The target is the tRNA threonylcarbamoyladenosine biosynthesis protein TsaE from Nitrospirota.

Target sequence: MGNVLKLLSGSEGETVAIGRKVGKYVKDRKIPVCLYGDLGAGKTTLIKGIGSAFGMSERDIGSASFLIVAEHDTVPPLYHIDLYRIEGGEALHELGIWEYMEGEGVAVVEWAERLGERPSDAVAIFLQSAGSAEREIIIEGLDEKDWNNL

Starting minibinder sequence: MRRRRRRRRYTFMYKDDAGNTYFVVVDGNDVSVTIRSEGGTTRLRARGLSDLEALLDKLPRPLRRKVRRYLR

In silico complex, binder last:
């Protein structure tokens, strides 16, 4: 049974900090990150935090219409994947989404609901707005001992 | 010690009203386009600035505008 962490974030800065800690956890483990939550739940803010653990600036992380995959040449590579516009498994295979998740880099997947079934080794993060800048963040699939030692 | 120049690669997907699906890969100023339609698949690539403008003109306008933001 994987550990379940329940965290409250009171600000954009705290959400970035949680993201950085997630990034530190997954970077050298090469574990994919699957993000769940509605528009405005803070997914992009969290990903900016994740990216900072790879040495990325916040400007390197963003969203754009029709952009599905952004491959960043970090060490290890970071793949920012946004599945908002993906409607079926055929597109996942044509875009090589599973190859990114099983490859040598770290895949961070927004709208992971579109995957159908996530990899068993993935860290799953559920974001829900709890106020104007407040977020409830639930993290599954990581070792709490290793998390606390970060 | 000098930092390595970062390489970034971006993959776009767009479906038009006619049922065509466009896949665009941007790697610096190297752009490739795959167009899937009922009649088959067309693959195009631009390797220079003059070729790039002709290639971008084949894209639907909403996709073309977004792709331009990711060229170097």
């Amino acid at each position: 049974m994987g550990n379940v962490l329940k965290l409250l974030s009171g600000s954009e800065g705290e959400t970035v900090a949680i993201g950085r800690k997630v990034g530190k956890y997954v970077k050298d483990r090469k574990i994919p990150v699957c993000l769940y939550g509605d528009l405005g739940a803070g997914k992009t803010t969290l990903i900016k935090g994740i990216g900072s653990a790879f040495g990325m600036s916040e400007r390197d992380i963003g969203s754009a219409s029709f952009l599905i995959v952004a491959e960043h040449d970090t060490v290890p590579p970071l793949y920012h994947i946004d599945l908002y516009r993906i409607e079926g498994g055929e597109a996942l295979h044509e875009l090589g989404i599973w190859e990114y998740m099983e490859g040598e880099g770290v895949a961070v997947v927004e709208w992971a609901e579109r995957l159908g079934e996530r990899p068993s080794d993935a860290v799953a993060i559920f974001l829900q707005s709890a106020g104007s800048a407040e977020r409830e963040i639930i993290i599954e699939g990581l070792d709490e001992k290793d998390w606390n030692n970060l | 010690m000098r930092r390595r120049r970062r390489r970034r690669r971006y993959t776009f997907m767009y479906k038009d009203d006619a049922g065509n699906t466009y896949f665009v890969v941007v790697d610096g100023n190297d752009v490739s386009v795959t167009i899937r339609s009922e009649g088959g698949t067309t693959r195009l690539r631009a390797r220079g600035l003059s070729d790039l403008e002709a290639l971008l003109d084949k894209l639907p306008r909403p996709l073309r505008r977004k792709v331009r933001r990711y060229l170097r």

All structures and effects described here are predictions from a model, and none has been checked by experiment.

Q: What do R6K, K15R and Y70I do to the starting design? The binder's R6 and K15 only brush the target's T74 and E87, while Y70, on its second helix, rests against the target's A64 and L67.

A: The variant is expected to be a much weaker binder, so the starting design remains the current lead. K6 forms a salt bridge with the target's D60, but R15 and I70 make no lasting contact, and the binder's R36 stops packing against the target's E94. Isoleucine may be too short to reach the surface that tyrosine covers, though the three mutations cannot be separated.

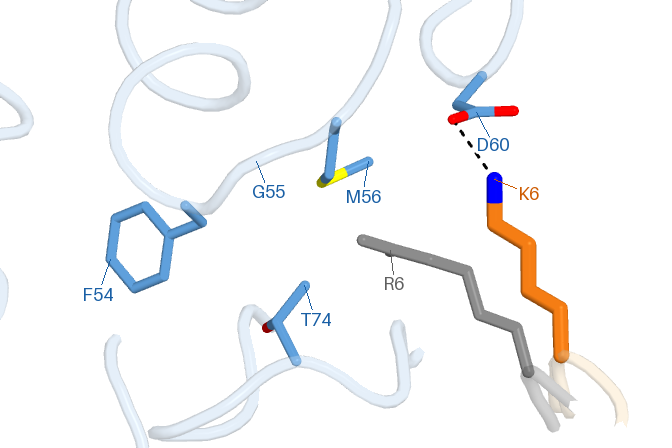
R6K near the target's D60 and T74, with the old side chain in gray, the new one in orange and target residues in blue. Throughout, dashed lines are the polar contacts of just the one model drawn; the text goes by what most predictions agree on, which may be fewer bonds.

Q: How does the binder fare with Y10G and L63V? Y10, on its first strand, lies against the target's L67 and A70, and L63, on its second helix, touches the target's F66.

A: A much weaker binder is expected, and the model cannot place it reliably on the target. Glycine removes the ring and tends to loosen a strand, while valine shortens a nonpolar contact. Either could be responsible.

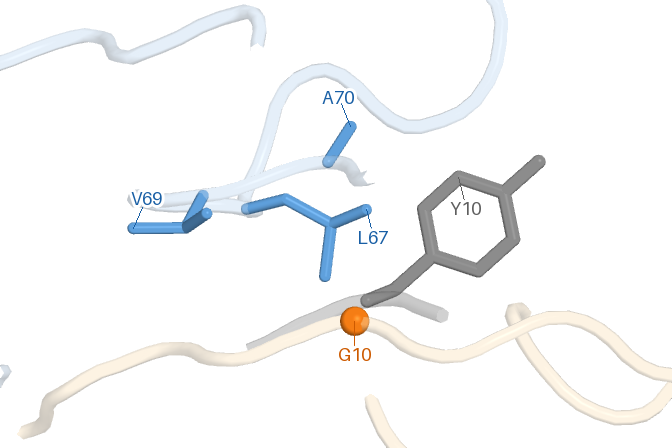
Y10G beside the target's L67, V69 and A70.

Q: What about F12L with L63K? Both original residues touch the target's F66, and F12 also meets its L67.

A: This variant is also expected to bind far more weakly, with no trustworthy arrangement of the complex. A plausible reading is that the target's F66 needs nonpolar neighbours, and here one shrinks while another becomes charged.

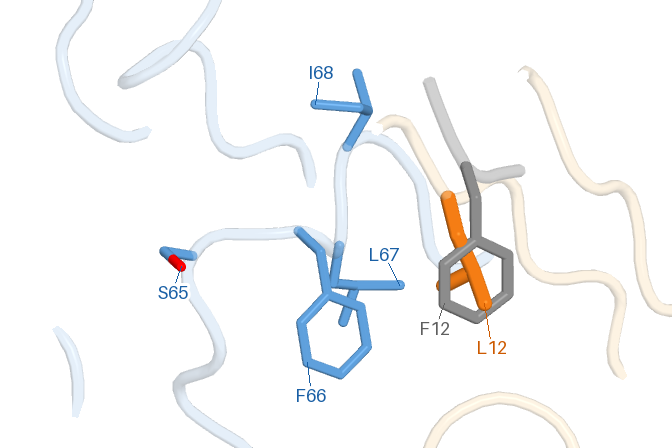
F12L next to the target's S65, F66, L67 and I68.

Q: What follows from V25T and L49A? V25 is on the binder's second strand and L49 on its first helix, and neither has a persistent contact with the target.

A: The variant is expected to be a stronger binder and becomes the current lead, carrying both mutations forward. Neither new residue engages the target. Elsewhere, the binder's R8 gains a salt bridge to the target's D73 and stops leaning on D60, while its R36 loses packing against E94. These shifts do not clearly explain the gain, which may come indirectly through the binder's fold.

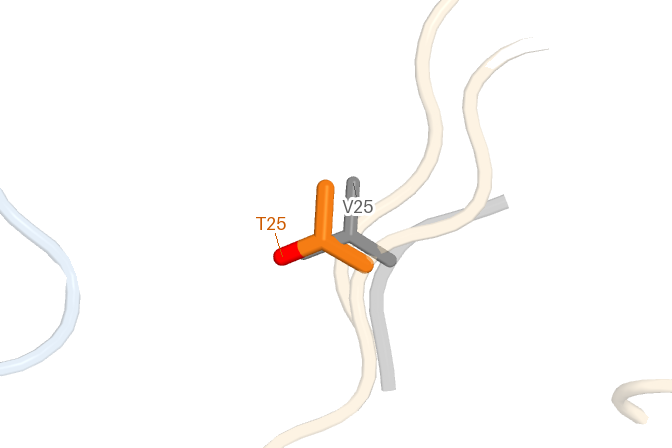
V25T, with no target residue near enough to be drawn.

Q: What happens with M13A, F23Y and S37T? The binder's M13 makes a backbone hydrogen bond to the target's F66 and lays its side chain against I68 and I86. F23, on the second strand, meets the target's E94 and L95, while S37, on the third, has no regular partner.

A: Binding is expected to be much weaker than for the current lead. A13 keeps the backbone bond and the I68 contact but no longer reaches I86. Y23 retains the same partners, T37 stays uninvolved, and the binder's Y70 leaves the target's A64. The shortened side chain at 13 is a reasonable suspect, although it is not tested alone.

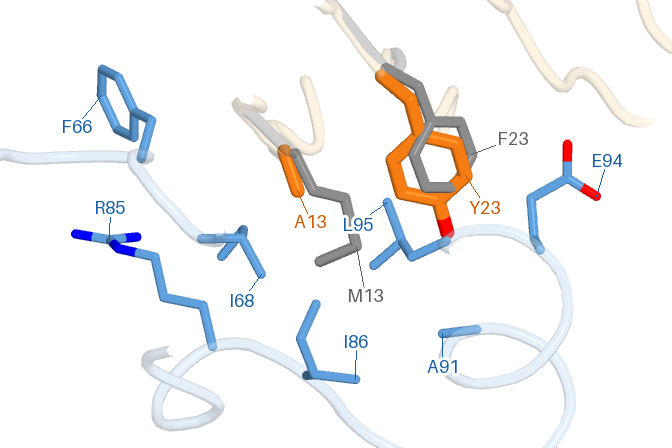
M13A and F23Y among the target's F66, I68, I86, E94 and L95.

Q: And if M13A is paired with R2P? M13 reaches the target's F66, I68 and I86, whereas R2, in the binder's N-terminal tail, has no settled contact.

A: Again the expectation is a much weaker binder. P2 stays clear of the target, and A13 holds F66 and I68 but loses I86. Seeing the same loss with different accompanying mutations suggests that methionine's long nonpolar reach matters.

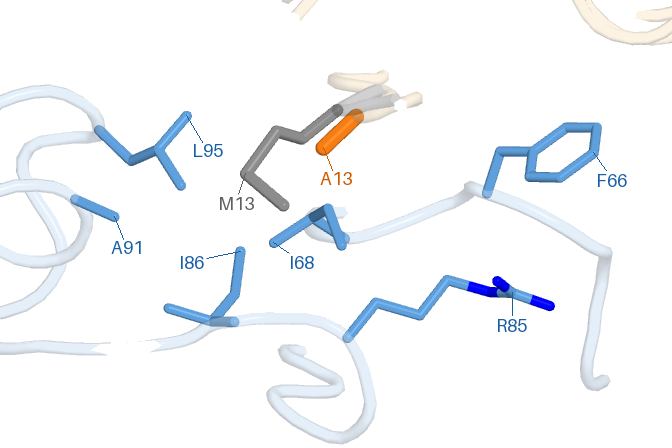
M13A with the target's F66, I68 and I86 nearby.

Q: What is the effect of T11W and F23V? The binder's T11 hydrogen-bonds through its backbone to the target's I68 and V69 and also nestles against V69. F23 covers the target's E94 and L95.

A: The pair is expected to weaken binding greatly, and no dependable complex emerges. Tryptophan may crowd the place where binder and target strands pair, and valine may fall short of the target's helix.

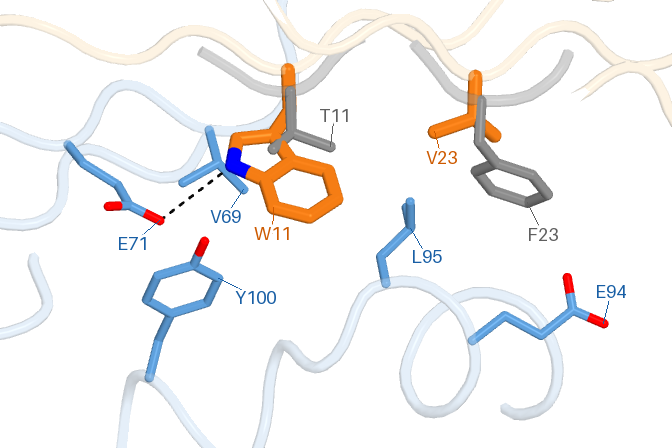
T11W and F23V near the target's V69, E94 and L95.

Q: How do R4S, Y10F and T11I compare with the current lead? The binder's R4 has no stable partner, Y10 sits on the target's L67 and A70, and T11 pairs with I68 and V69.

A: This variant is expected to be a stronger binder, and it takes over as the current lead with all three mutations. S4 remains free, while F10 and I11 keep their predecessors' contacts. The binder's R9 gains a hydrogen bond to the target's Y100, and R8 loses its salt bridge to D73. Both strand mutations remove a hydroxyl beside nonpolar target residues, and isoleucine keeps the branched shape that suits a strand. That could explain the gain, but no single mutation can be credited.

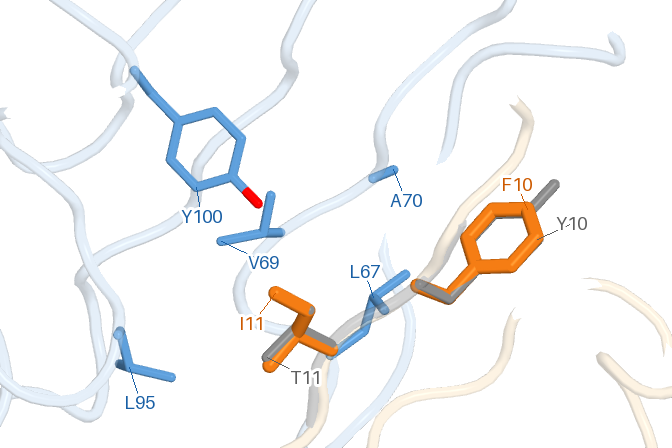
T11I and Y10F alongside the target's L67, V69 and A70.

Q: What comes of F10L and M13F? The binder's F10 contacts the target's L67 and A70, and M13 contacts F66, I68 and I86.

A: The result is expected to be a much weaker binder. Both new residues keep the same partners, though the binder's Y70 slips off the target's L67. The contacts explain little of so large a drop. Shape may matter as well as hydrophobicity, since leucine lacks a flat ring and phenylalanine is less pliable than methionine.

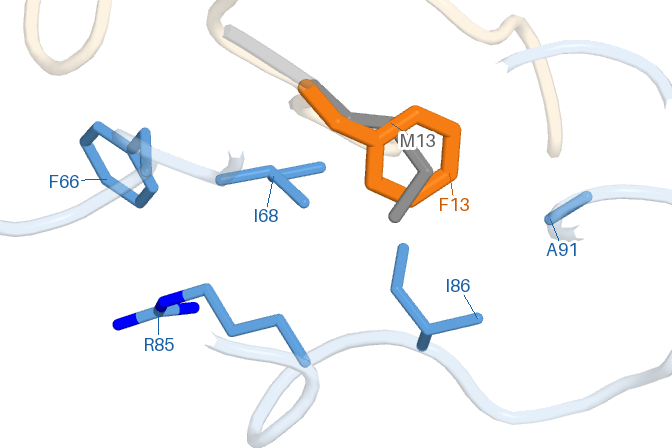
M13F beside the target's F66, I68 and I86.

Q: What do R8K, F10A and I11V bring? The binder's R8, just ahead of the first strand, leans on the target's D73. F10 covers L67 and A70, and I11 pairs with I68 and V69.

A: Far weaker binding is expected, and the binder's position on the target becomes uncertain. Two neighbouring strand residues lose nonpolar bulk at once. Losing the ring at 10 is the most drastic change and may be the costliest.

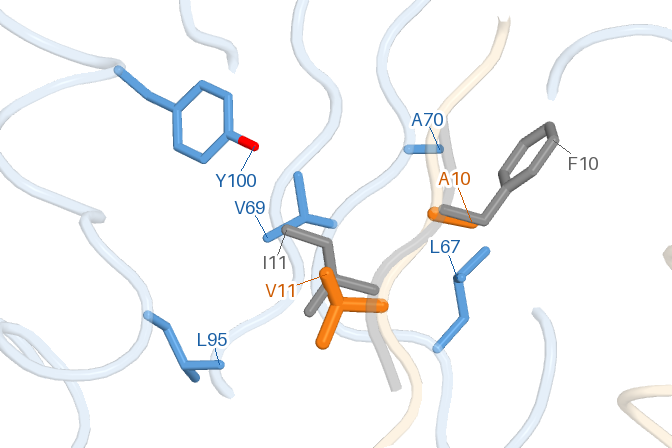
I11V and F10A near the target's L67, V69 and A70.

Q: How does the design respond to I11L and P62V? The binder's I11 runs along the target's I68 and V69, and P62, in its second helix, touches the target's F66.

A: It is expected to be a weaker binder than the current lead. L11 and V62 preserve those contacts. The binder's R8 picks up a salt bridge to the target's D60 and a hydrogen bond to H72, while R9 loses its bond to Y100. Leucine favors strands less than isoleucine does, and replacing proline may alter the helix, but the contacts leave the cause open.

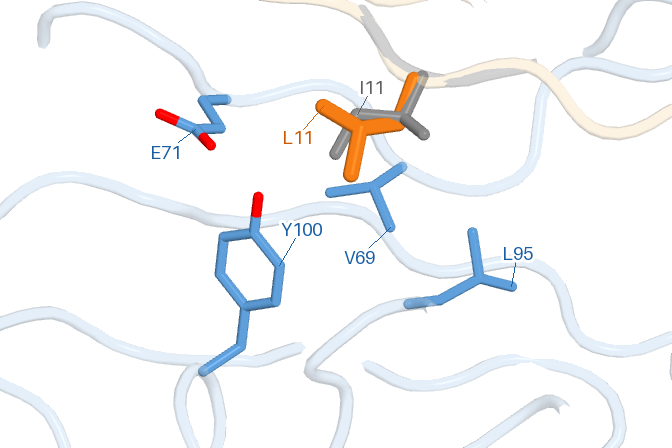
I11L next to the target's V69, E71, L95 and Y100.

Q: What about R2Y, F10Y and F23W? The binder's R2 is unengaged, F10 lies on the target's L67 and A70, and F23 lies on E94 and L95.

A: Weaker binding is expected. Y2 finds no partner and Y10 keeps L67 and A70. W23 touches the target's A91 and L95 and hydrogen-bonds to E94, and the binder's R8 regains its salt bridge to D73. However, its M13 loses the target's I86 and its Y70 loses A64. The larger ring at 23 may gain local contacts by displacing others, and the restored hydroxyl at 10 could also contribute.

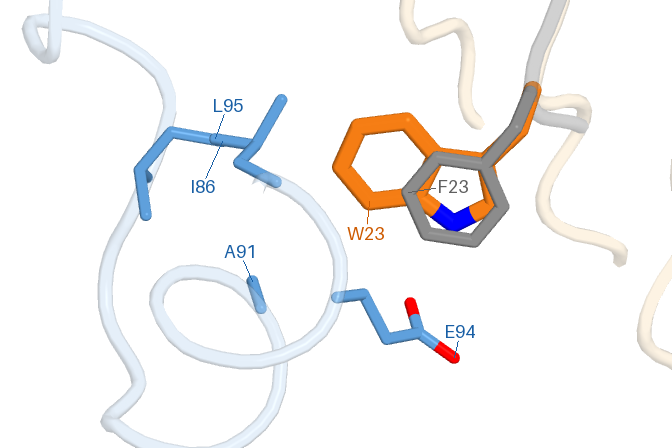
F23W among the target's I86, A91, E94 and L95.

Q: Where do R7K, R9E and F23M take the design? The binder's R7 and R9 both form salt bridges with the target's E71. R9 also packs against E71, pairs with its backbone and hydrogen-bonds to Y100, while F23 meets E94 and L95.

A: The variant is expected to be a much weaker binder, and the model settles on no convincing complex. Glutamate at 9 would put a negative charge beside the target's E71, probably turning attraction into repulsion. Losing the ring at 23 may add to the cost.

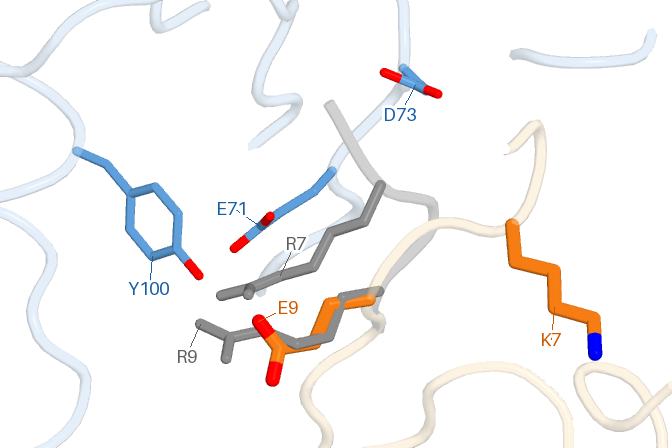
R9E and R7K near the target's E71, D73 and Y100.

Q: What happens when F12A, L63F and K66Y are combined? All three original binder residues touch the target's F66, with F12 also reaching L67 and K66 also reaching S65.

A: Binding is expected to fall sharply, with no reliable docking. The pocket around the target's F66 loses a ring from the strand and gains two on the helix, which probably reshapes it too much.

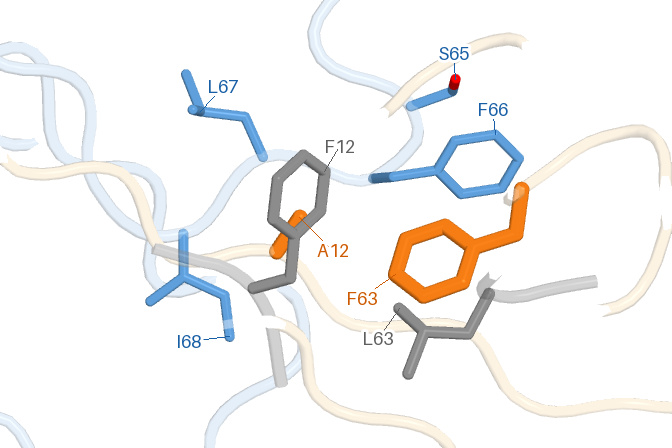
F12A and L63F around the target's S65, F66, L67 and I68.

Q: What do R3K and R6E do in the binder's tail? In the current lead, R3 grazes the target's E104 and R6 rests on V75.

A: They are expected to make a much weaker binder. K3 has no lasting contact and E6 only skims the target's D73. The binder's R8 forms a salt bridge with D60, and R9 loses its hydrogen bond to Y100. Such small shifts hardly explain the drop, though an added negative charge may be unwelcome near the target's acidic residues.

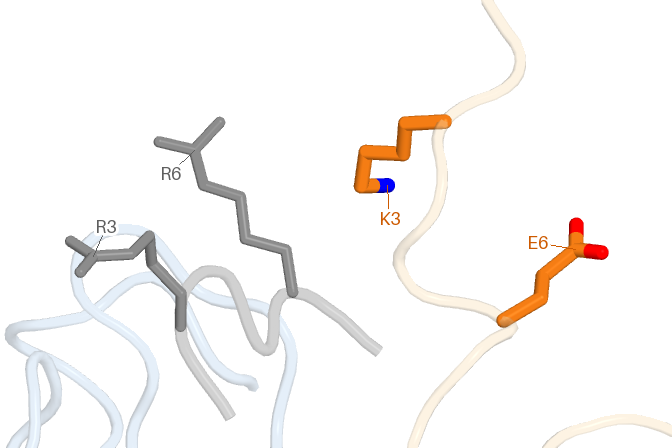
R6E and R3K, with the earlier binder superimposed on the variant and no target residue close enough to show.

Q: How do R9V, I11D and Y14G play out along the first strand? The binder's R9 engages the target's E71 and Y100, I11 pairs with I68 and V69, and Y14 touches F66.

A: A far weaker binder is expected, and its placement is unresolved. Valine cannot form the salt bridge, aspartate brings charge to nonpolar V69, and glycine removes a ring from beside F66. Together they probably undermine the strand pairing.

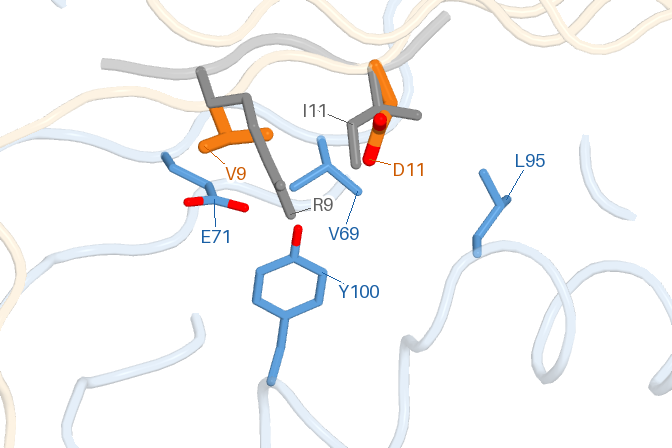
I11D and R9V shown with the target's V69, E71, L95 and Y100.

Q: What is the effect of R2A and R7N? The binder's R2 has no regular contact, while R7 forms a salt bridge with the target's E71.

A: This variant is expected to be a weaker binder. A2 stays free, and N7 loses the salt bridge and merely brushes the target's D73. The binder's R8 bonds to the backbone and side chain of D60, while R9 lets go of Y100. Removing two positive charges may reduce attraction to this acidic region.

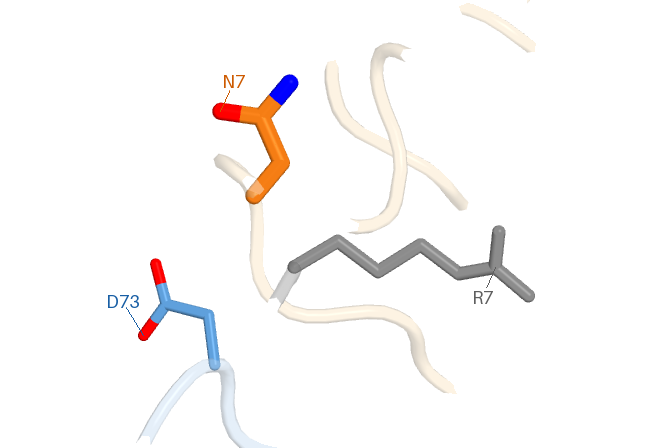
R7N near the target's D73, with the earlier binder superimposed on the variant.

Q: What results from A46S and K66E? A46 lies in a binder loop with no consistent target contact, and K66, on the second helix, rests against the target's S65 and F66.

A: The variant is expected to be a stronger binder, so both mutations pass into the current lead. S46 remains unengaged and E66 touches the same residues as the lysine, so the contacts do not explain the gain. One possibility is that glutamate eases repulsion within this highly positive binder, but its effect is not separated from that of A46S.

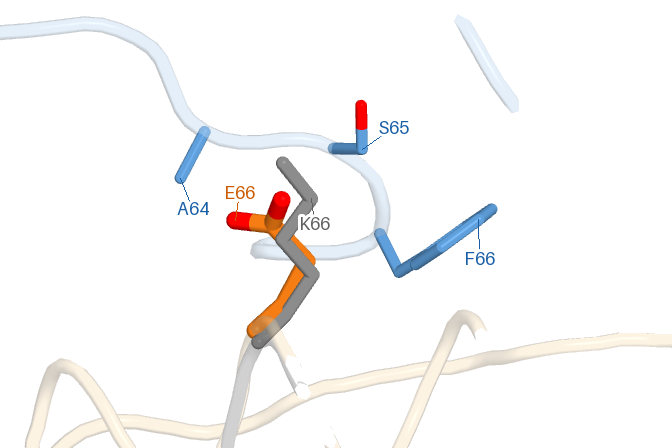
K66E beside the target's A64, S65 and F66.

Q: How does the binder do with L63F and Y70H? Its L63 touches the target's F66, and its Y70 covers A64 and L67.

A: It is expected to be a weaker binder, leaving the current lead unchanged. F63 still meets F66, but H70 only grazes A64 and L67. As with isoleucine earlier, a smaller side chain at 70 appears to cover this patch poorly, although L63F may share the cost.

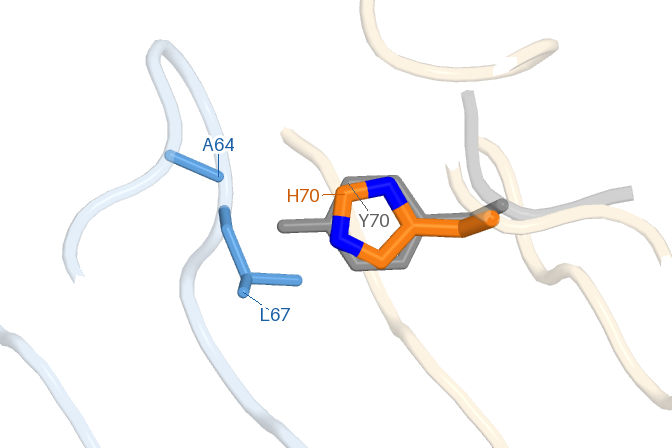
Y70H next to the target's A64 and L67.

The best design overall carries R4S, Y10F, T11I, V25T, A46S, L49A and K66E. It is expected to be a much stronger binder than the starting design, and its interface is modelled with confidence.

Final sequence: MRRSRRRRRFIFMYKDDAGNTYFVTVDGNDVSVTIRSEGGTTRLRSRGASDLEALLDKLPRPLRREVRRYLR

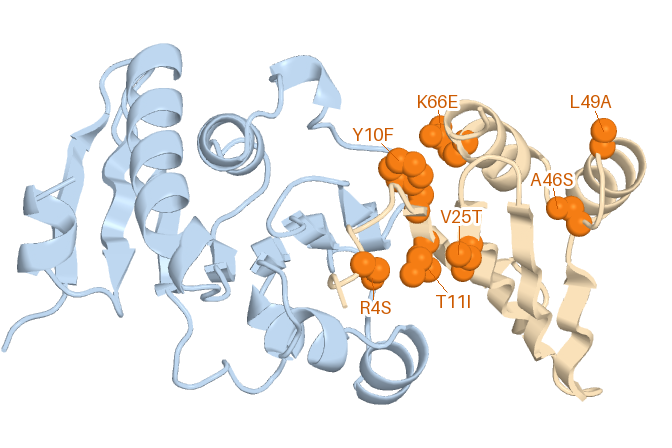
The whole final complex, with the target in pale blue, the binder in pale orange and side chains that differ from the start as orange spheres.

Q: What does this target want from a binder?

A: The predictions favor a strand, binder residues 9 to 14, that pairs through its backbone with the target from F66 to E71. Along it they favor arginine at 9 facing E71, phenylalanine at 10 over L67 and A70, isoleucine at 11 against V69, and a long, flexible methionine at 13 reaching I68 and I86.

The target's F66 is best surrounded by the rings of the binder's F12 and Y14 together with P62, L63 and E66 from the helix, while Y70 covers the target's A64 and L67. On the target's helix, the favored arrangement has the binder's F23 against E94 and L95 and its R36 in a salt bridge with E94. Arginines at binder positions 6 to 8 seem to suit the acidic surface around D60, E71 and D73, though their partners shift between variants.

The predictions argue against shrinking the side chains at binder positions 10, 12, 13, 23 and 70, adding tryptophan at 11 or 23, and placing negative charge at 6, 9 or 11. Because every variant changes several residues, these preferences are inferences, and an extra contact alone is no assurance of stronger predicted binding.